Mutations in a nanobody against a hemerythrin-like protein

The target is a hemerythrin-like domain-containing protein from Bacilli.

Target sequence: MSGPSLRRADSHSLIHEAALEEARELTELLERSLCRGERDKAQGIAWIAVEHWESRTLQHAQSEEEGLYLEAVELKPQLRDVITALTRDHNLMRELAAEIKERLERGEMDEQVLQRFQALILIDQIHNRDEEEMVEKELEERRHGAVSGPKVDGPAAG

Starting nanobody, numbered sequentially along the chain: EVQVVESGGGLVQPGGSLRLSCAASGFTVGFSGISIAWYRQAPGNQHERVAIILPSGSAYYRDSVKGRFTISRDNAKNTGYLQMNSLKSEDTAVYYCATEVVNLGGGLKFEMYWGQGTQVTVSS

Predicted structure:
């Protein structure tokens, strides 16, 4: 097992996938507890799952908005619309997490709470794919493409 | 072998205060990785959760106790606390500490461990 500093150097994509897979497993545990009528367990799992979303995925989302997203638009202004869309995904996830907390504070633990966790998973899955394909690969290609230099002057072939 | 032990219950007049303690040990993830919840049950009623404190230190409360109860944790002492102020006769119940954890290593499994309960009686 790597030490803490080597672990922090892990791929950004791997960190996203680990958090999402853990969220899926928490949501499966929640679903099973609901199906079995284990209300106390279901409430406990739901609070743990909310903490997981807020401390991992949504905390990371905040960091992206304050860092990566601003830098991406500065480097490639054409990414502005994509970054706006990715930020909207984060806001939808914040809204869903807040609705879950409100329901849990009222003592509600039912299919509506489960549905919101399932929506979080689907939104995050789509979001992570789009972010990787539309932003991260574009920024990697810019860094690697910097060695090509100025435009070539050759005649058009065709 | 997880152990969960409550203490601090007793008889108090309305408007009074009590502090419950929950000593918990034996977790693979360590005490700092668990959630601590307080439940209560009055005769003839179902259990209800009154408060939870998560590993992050974030605390949440049932509406009926907000502003009167405060949950906290001291990870160095492996102990959770429920401070109960402005007690009402409706707060009379057996109070249970529950420790709740999902083991994140190698597969998720939810575990919940209960103490034996401590009686809180609020009588005029």

All structures and binding outcomes below are computed estimates, and none has been measured.

(1) Carrying Y60R+L108K+K109L, the nanobody is predicted to bind far more weakly than the starting design, our first incumbent. Binder Tyr60 in CDR2 rests against target Trp47 and Lys101. In CDR3, Leu108 lies against target Glu25 and Leu29, while Lys109 only grazes Leu29. The mutant cannot be placed reliably on the target, plausibly because two packing side chains have become charged.

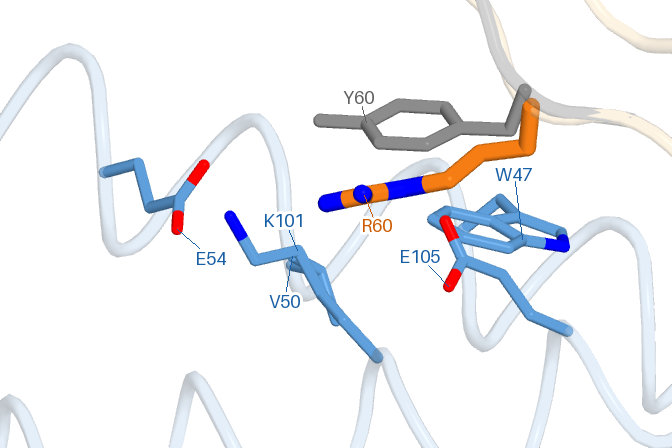
Y60R laid onto the incumbent's pose, with the old side chain gray, the new one orange, and target residues including Trp47 and Lys101 blue. In every panel, a dashed line is a polar contact in that particular model; a bond that most other predictions lack is treated as absent in the text.

(2) If we introduce S56D+S58A+E100H, we can expect much looser binding. In the incumbent's CDR2, Ser56 hydrogen-bonds to target Glu51 and Ser58 brushes it; CDR3 Glu100 just reaches target Gly44. No dependable complex emerges for the mutant. Repulsion between binder Asp56 and target Glu51 is a reasonable explanation, though the other mutations may contribute.

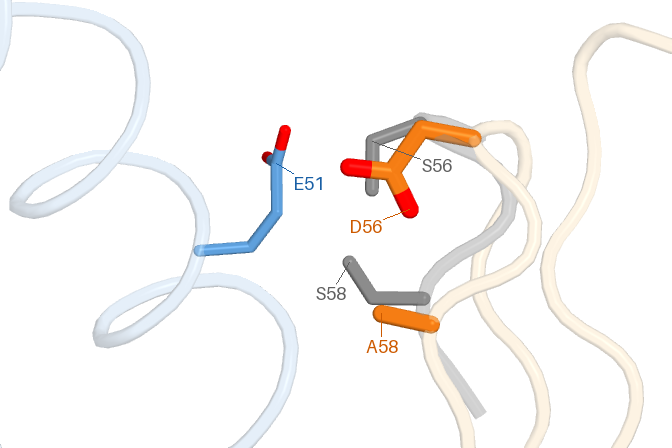
S56D+S58A beside target Glu51.

(3) By the model's reckoning, the I52V+Y60F+E100D mutant is a far weaker binder than the incumbent. CDR2 residues Ile52 and Tyr60 both pack against target Trp47. The mutations look conservative, shortening binder residues 52 and 100 by one carbon each and removing the hydroxyl at 60, yet the binding geometry becomes uncertain. The fit around target Trp47 may be exacting, but no single mutation can be blamed.

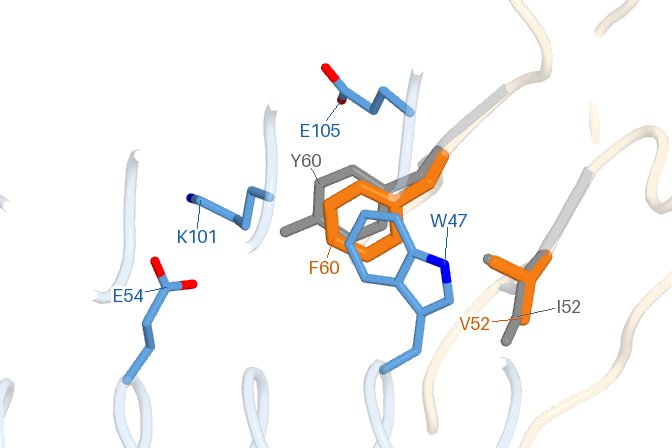
I52V+Y60F laid onto the incumbent's pose, near target Trp47, Glu54 and Lys101.

(4) Predicted binding strength for L54G+S58I is far lower than for the incumbent. Binder Leu54 in CDR2 leans on target Glu51, with binder Ser58 close by. Glycine removes the packing side chain and adds flexibility, while isoleucine brings nonpolar bulk next to a carboxylate. Either could explain why the mutant has no well-defined placement.

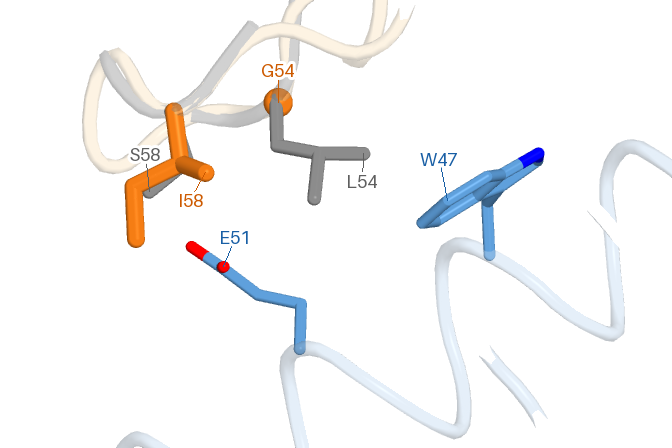
L54G+S58I superimposed on the incumbent's pose, with target Trp47 and Glu51.

(5) The computed effect of Y60E+F110R on affinity is strongly detrimental. CDR3 Phe110 lies across target Lys41, Gly44, Ile45 and Ile48, a helical surface where glycine leaves room for a ring. Arginine probably suits this largely nonpolar patch poorly, and binder Glu60 offers no ring to target Trp47. The mutant yields no trustworthy pose, and the starting design remains the incumbent.

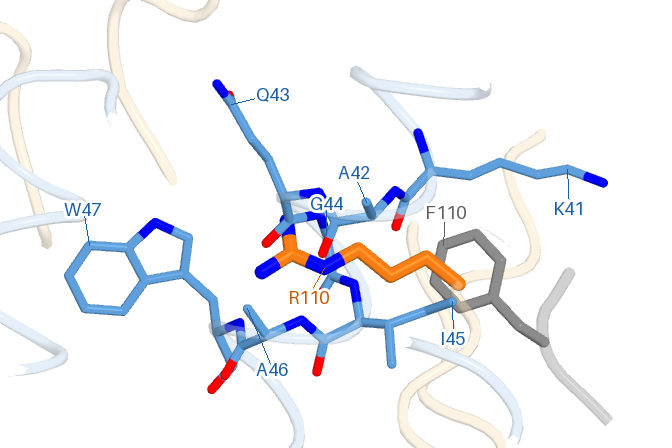
F110R laid onto the incumbent's pose, near target Lys41, Gly44 and Ile45.

(6) V102L leaves the binder's predicted hold on the target tighter, and the mutant becomes the incumbent. CDR3 Val102 touches target Leu26, Leu29 and Ile48, whereas the leucine here touches only Ile48, so local contacts do not explain the gain. Elsewhere, binder Ser58 gains a hydrogen bond to target Glu51, and binder Asp63 and Met112 meet target Glu105 and Lys41, respectively, while binder Tyr60 leaves target Lys101. The longer side chain may subtly reseat the nanobody.

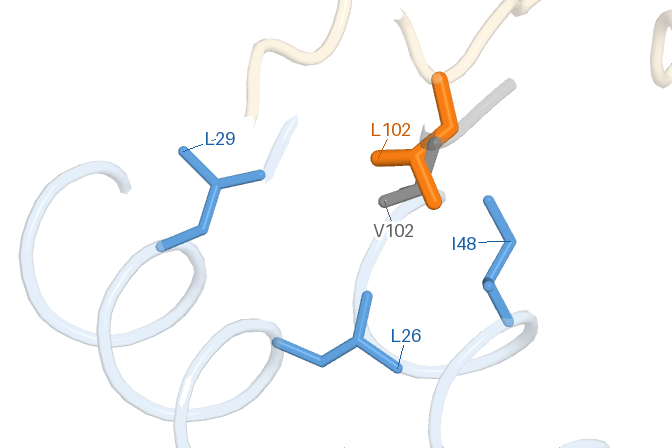
V102L among target Leu26, Leu29 and Ile48.

(7) Carrying S58E+Y60F, the nanobody is expected to bind far more weakly than the incumbent. In CDR2, glutamate replaces a serine that now hydrogen-bonds to target Glu51, and the ring against target Trp47 loses its hydroxyl. The modeled complex is too uncertain to read. Adjacent negative charges are a likely problem, although Y60F may share the responsibility.

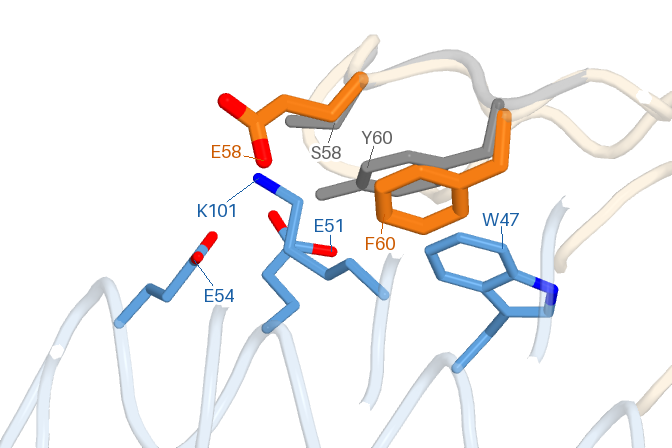
S58E+Y60F superimposed on the incumbent's pose, near target Trp47 and Glu51.

(8) If we introduce G33S+L104R, the prediction is much tighter binding, and both mutations are carried forward. CDR3 Leu104 has no persistent partner, but arginine there forms a salt bridge with target Glu22. Position 33 in CDR1 makes no lasting target contact as either glycine or serine. The new charge pair is the natural explanation, though an indirect effect of Ser33 on loop shape cannot be excluded.

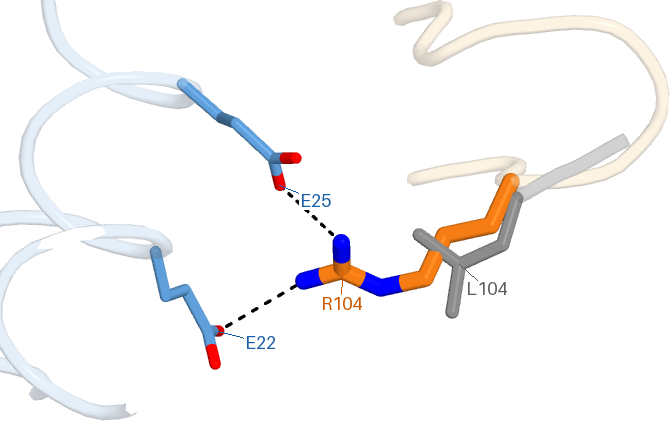
L104R with target Glu22 and Glu25.

(9) By the model's reckoning, the S56E mutant is a far weaker binder than the incumbent. This mutation alone, at a CDR2 serine that hydrogen-bonds to target Glu51, leaves the nanobody without a reliable pose. We can infer that a small hydrogen-bond donor suits the target carboxylate, whereas a longer, acidic side chain repels it. Mutant 2 is consistent with this reading.

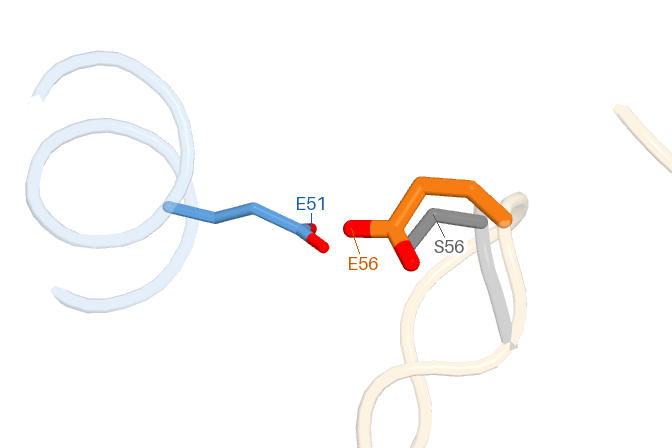
S56E laid onto the incumbent's pose beside target Glu51.

(10) Modeled binding strength for M112Y is far lower than for the incumbent. CDR3 Met112 packs against target Asp40 and Lys41; tyrosine keeps only Lys41. Binder framework His47 also loses its hydrogen bond and packing with target Asp40. Binder Arg49 gains contact with target Trp47, and binder Tyr60 a hydrogen bond to target Glu51, but these apparently cannot compensate. The rigid ring may disturb a fit that flexible methionine allows.

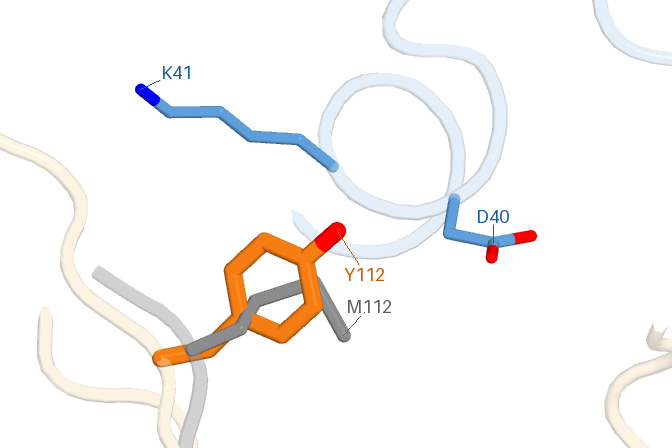
M112Y with target Asp40 and Lys41.

(11) The expected effect of Y60H+L102S on affinity is negligible, so the incumbent stays. In CDR2, His60 preserves ring packing against target Trp47. CDR3 Leu102 touches target Leu26 and Ile48 in the current incumbent, and serine gives up both. Binder Phe110, however, gains contact with target Leu29 and a backbone hydrogen bond to target Lys41, which may offset the loss.

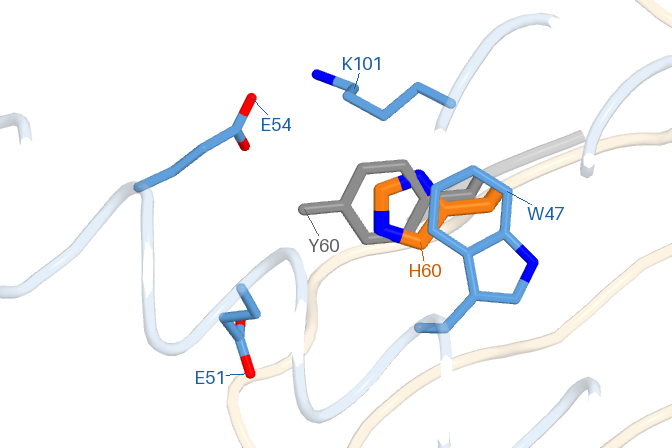
Y60H near target Trp47, Glu51, Glu54 and Lys101.

(12) S56R+Y60P leaves the binder's computed hold far looser than the incumbent's. Binder Arg56 packs against target Glu51 and Arg56, with a backbone hydrogen bond to the former and another hydrogen bond to target Ser55. This brings the two arginines' positive charges close together. Binder Pro60 still touches target Trp47, but lacks an aromatic ring and constrains the CDR2 backbone. Either drawback could outweigh the added contacts.

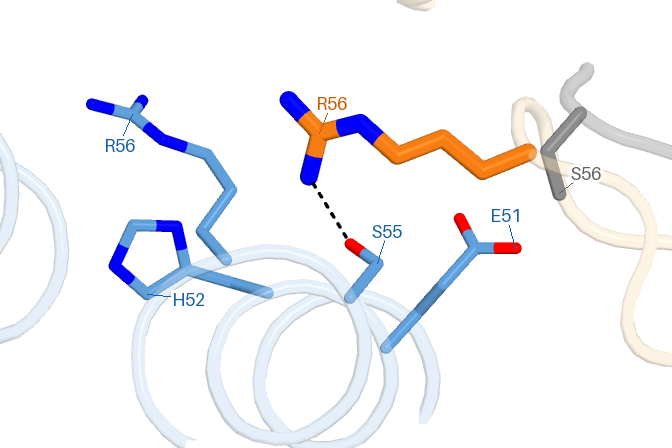
S56R among target Glu51, His52, Ser55 and Arg56.

(13) Carrying S58K+Y60D+L102Y, the nanobody is predicted to be a far weaker binder than the incumbent. Lysine replaces a serine bonded to target Glu51, aspartate replaces the ring against target Trp47, and tyrosine adds bulk where leucine meets target Leu26 and Ile48. Lost packing and crowding are both plausible, but without a credible pose the cause stays unresolved.

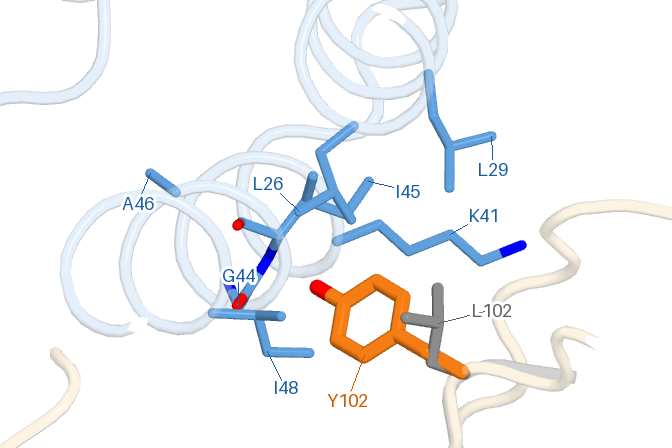
L102Y superimposed on the incumbent's pose, near target Leu26, Leu29 and Ile48.

(14) If we introduce R104K+L108A+K109T, we can expect tighter binding, and this CDR3 mutant becomes the incumbent. Lys104 keeps the salt bridge to target Glu22. Ala108 exchanges leucine's packing against target Glu25, Leu26 and Leu29 for a backbone hydrogen bond to target Arg32, while Thr109, like the lysine before it, only skims target Leu29. Binder Phe110 adds a backbone hydrogen bond to target Lys41. Smaller side chains may let the loop settle closer, but the credit belongs to the set.

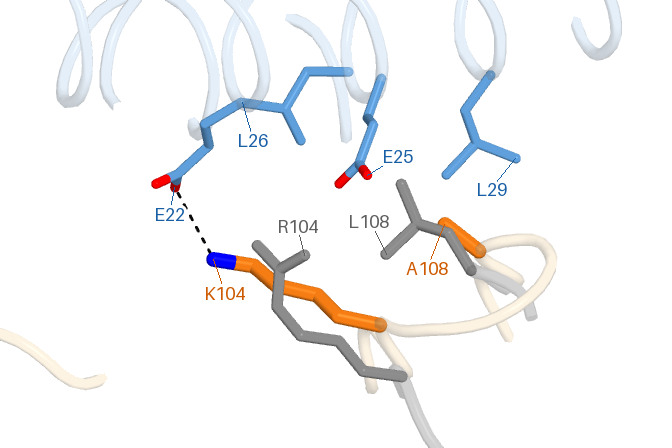
R104K+L108A with target Glu22, Glu25, Leu26 and Leu29.

(15) By the model's reckoning, the Y60F+K104D mutant binds far more weakly than the incumbent. CDR2 Phe60 retains the tyrosine's present contacts with target Trp47 and Lys101, whereas CDR3 Asp104 loses the salt bridge to target Glu22 and finds no other stable partner. Charge reversal is the likelier cause, though Y60F, never tested alone, appears only in mutants that fare poorly.

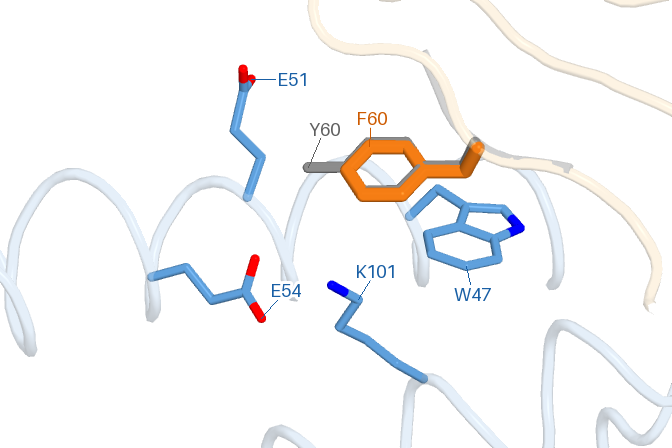
Y60F near target Trp47, Glu51, Glu54 and Lys101.

The best design overall is mutant 14, which carries G33S+V102L+L104K+L108A+K109T relative to the start and is predicted to bind far more strongly, with a confidently modeled interface.

Final sequence: EVQVVESGGGLVQPGGSLRLSCAASGFTVGFSSISIAWYRQAPGNQHERVAIILPSGSAYYRDSVKGRFTISRDNAKNTGYLQMNSLKSEDTAVYYCATEVLNKGGGATFEMYWGQGTQVTVSS

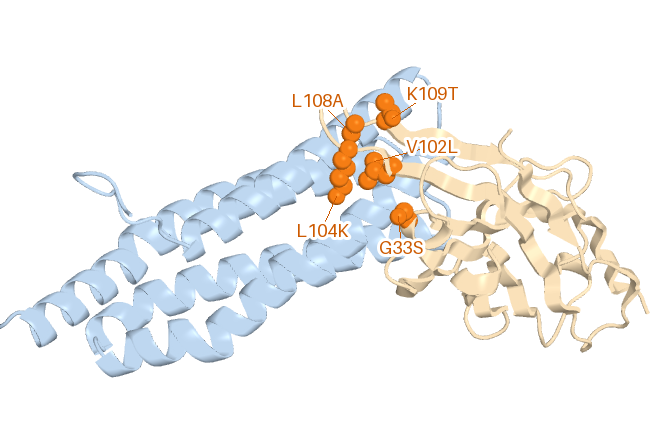
The final complex, with the target pale blue, the binder pale orange and side chains that differ from the start as orange spheres.

Against this target, the predictions favor a CDR2 with small hydrogen-bond donors at 56 and 58 and leucine at 54, all facing target Glu51. They favor isoleucine at 52 and tyrosine at 60 against target Trp47, with histidine at 60 tolerated in one combination. In CDR3 they favor a positive side chain at 104 for target Glu22, phenylalanine at 110 over target Gly44, and flexible methionine at 112 beside target Asp40 and Lys41. Leucine is preferred to valine at 102, although side-chain packing there and at 108 appears dispensable in mutants that gain backbone hydrogen bonds. The unmutated framework also contributes, with Tyr39, His47 and Trp114 around target Asp40, and Lys66 paired with target Glu105.

The predictions argue most directly against glutamate at binder position 56 and tyrosine at 112. On the less certain evidence of combined mutations, they also disfavor acids at 58 or 104, bulky replacements for either CDR2 serine, glycine at 54, arginine at 110, and arginine, acids or proline at 60.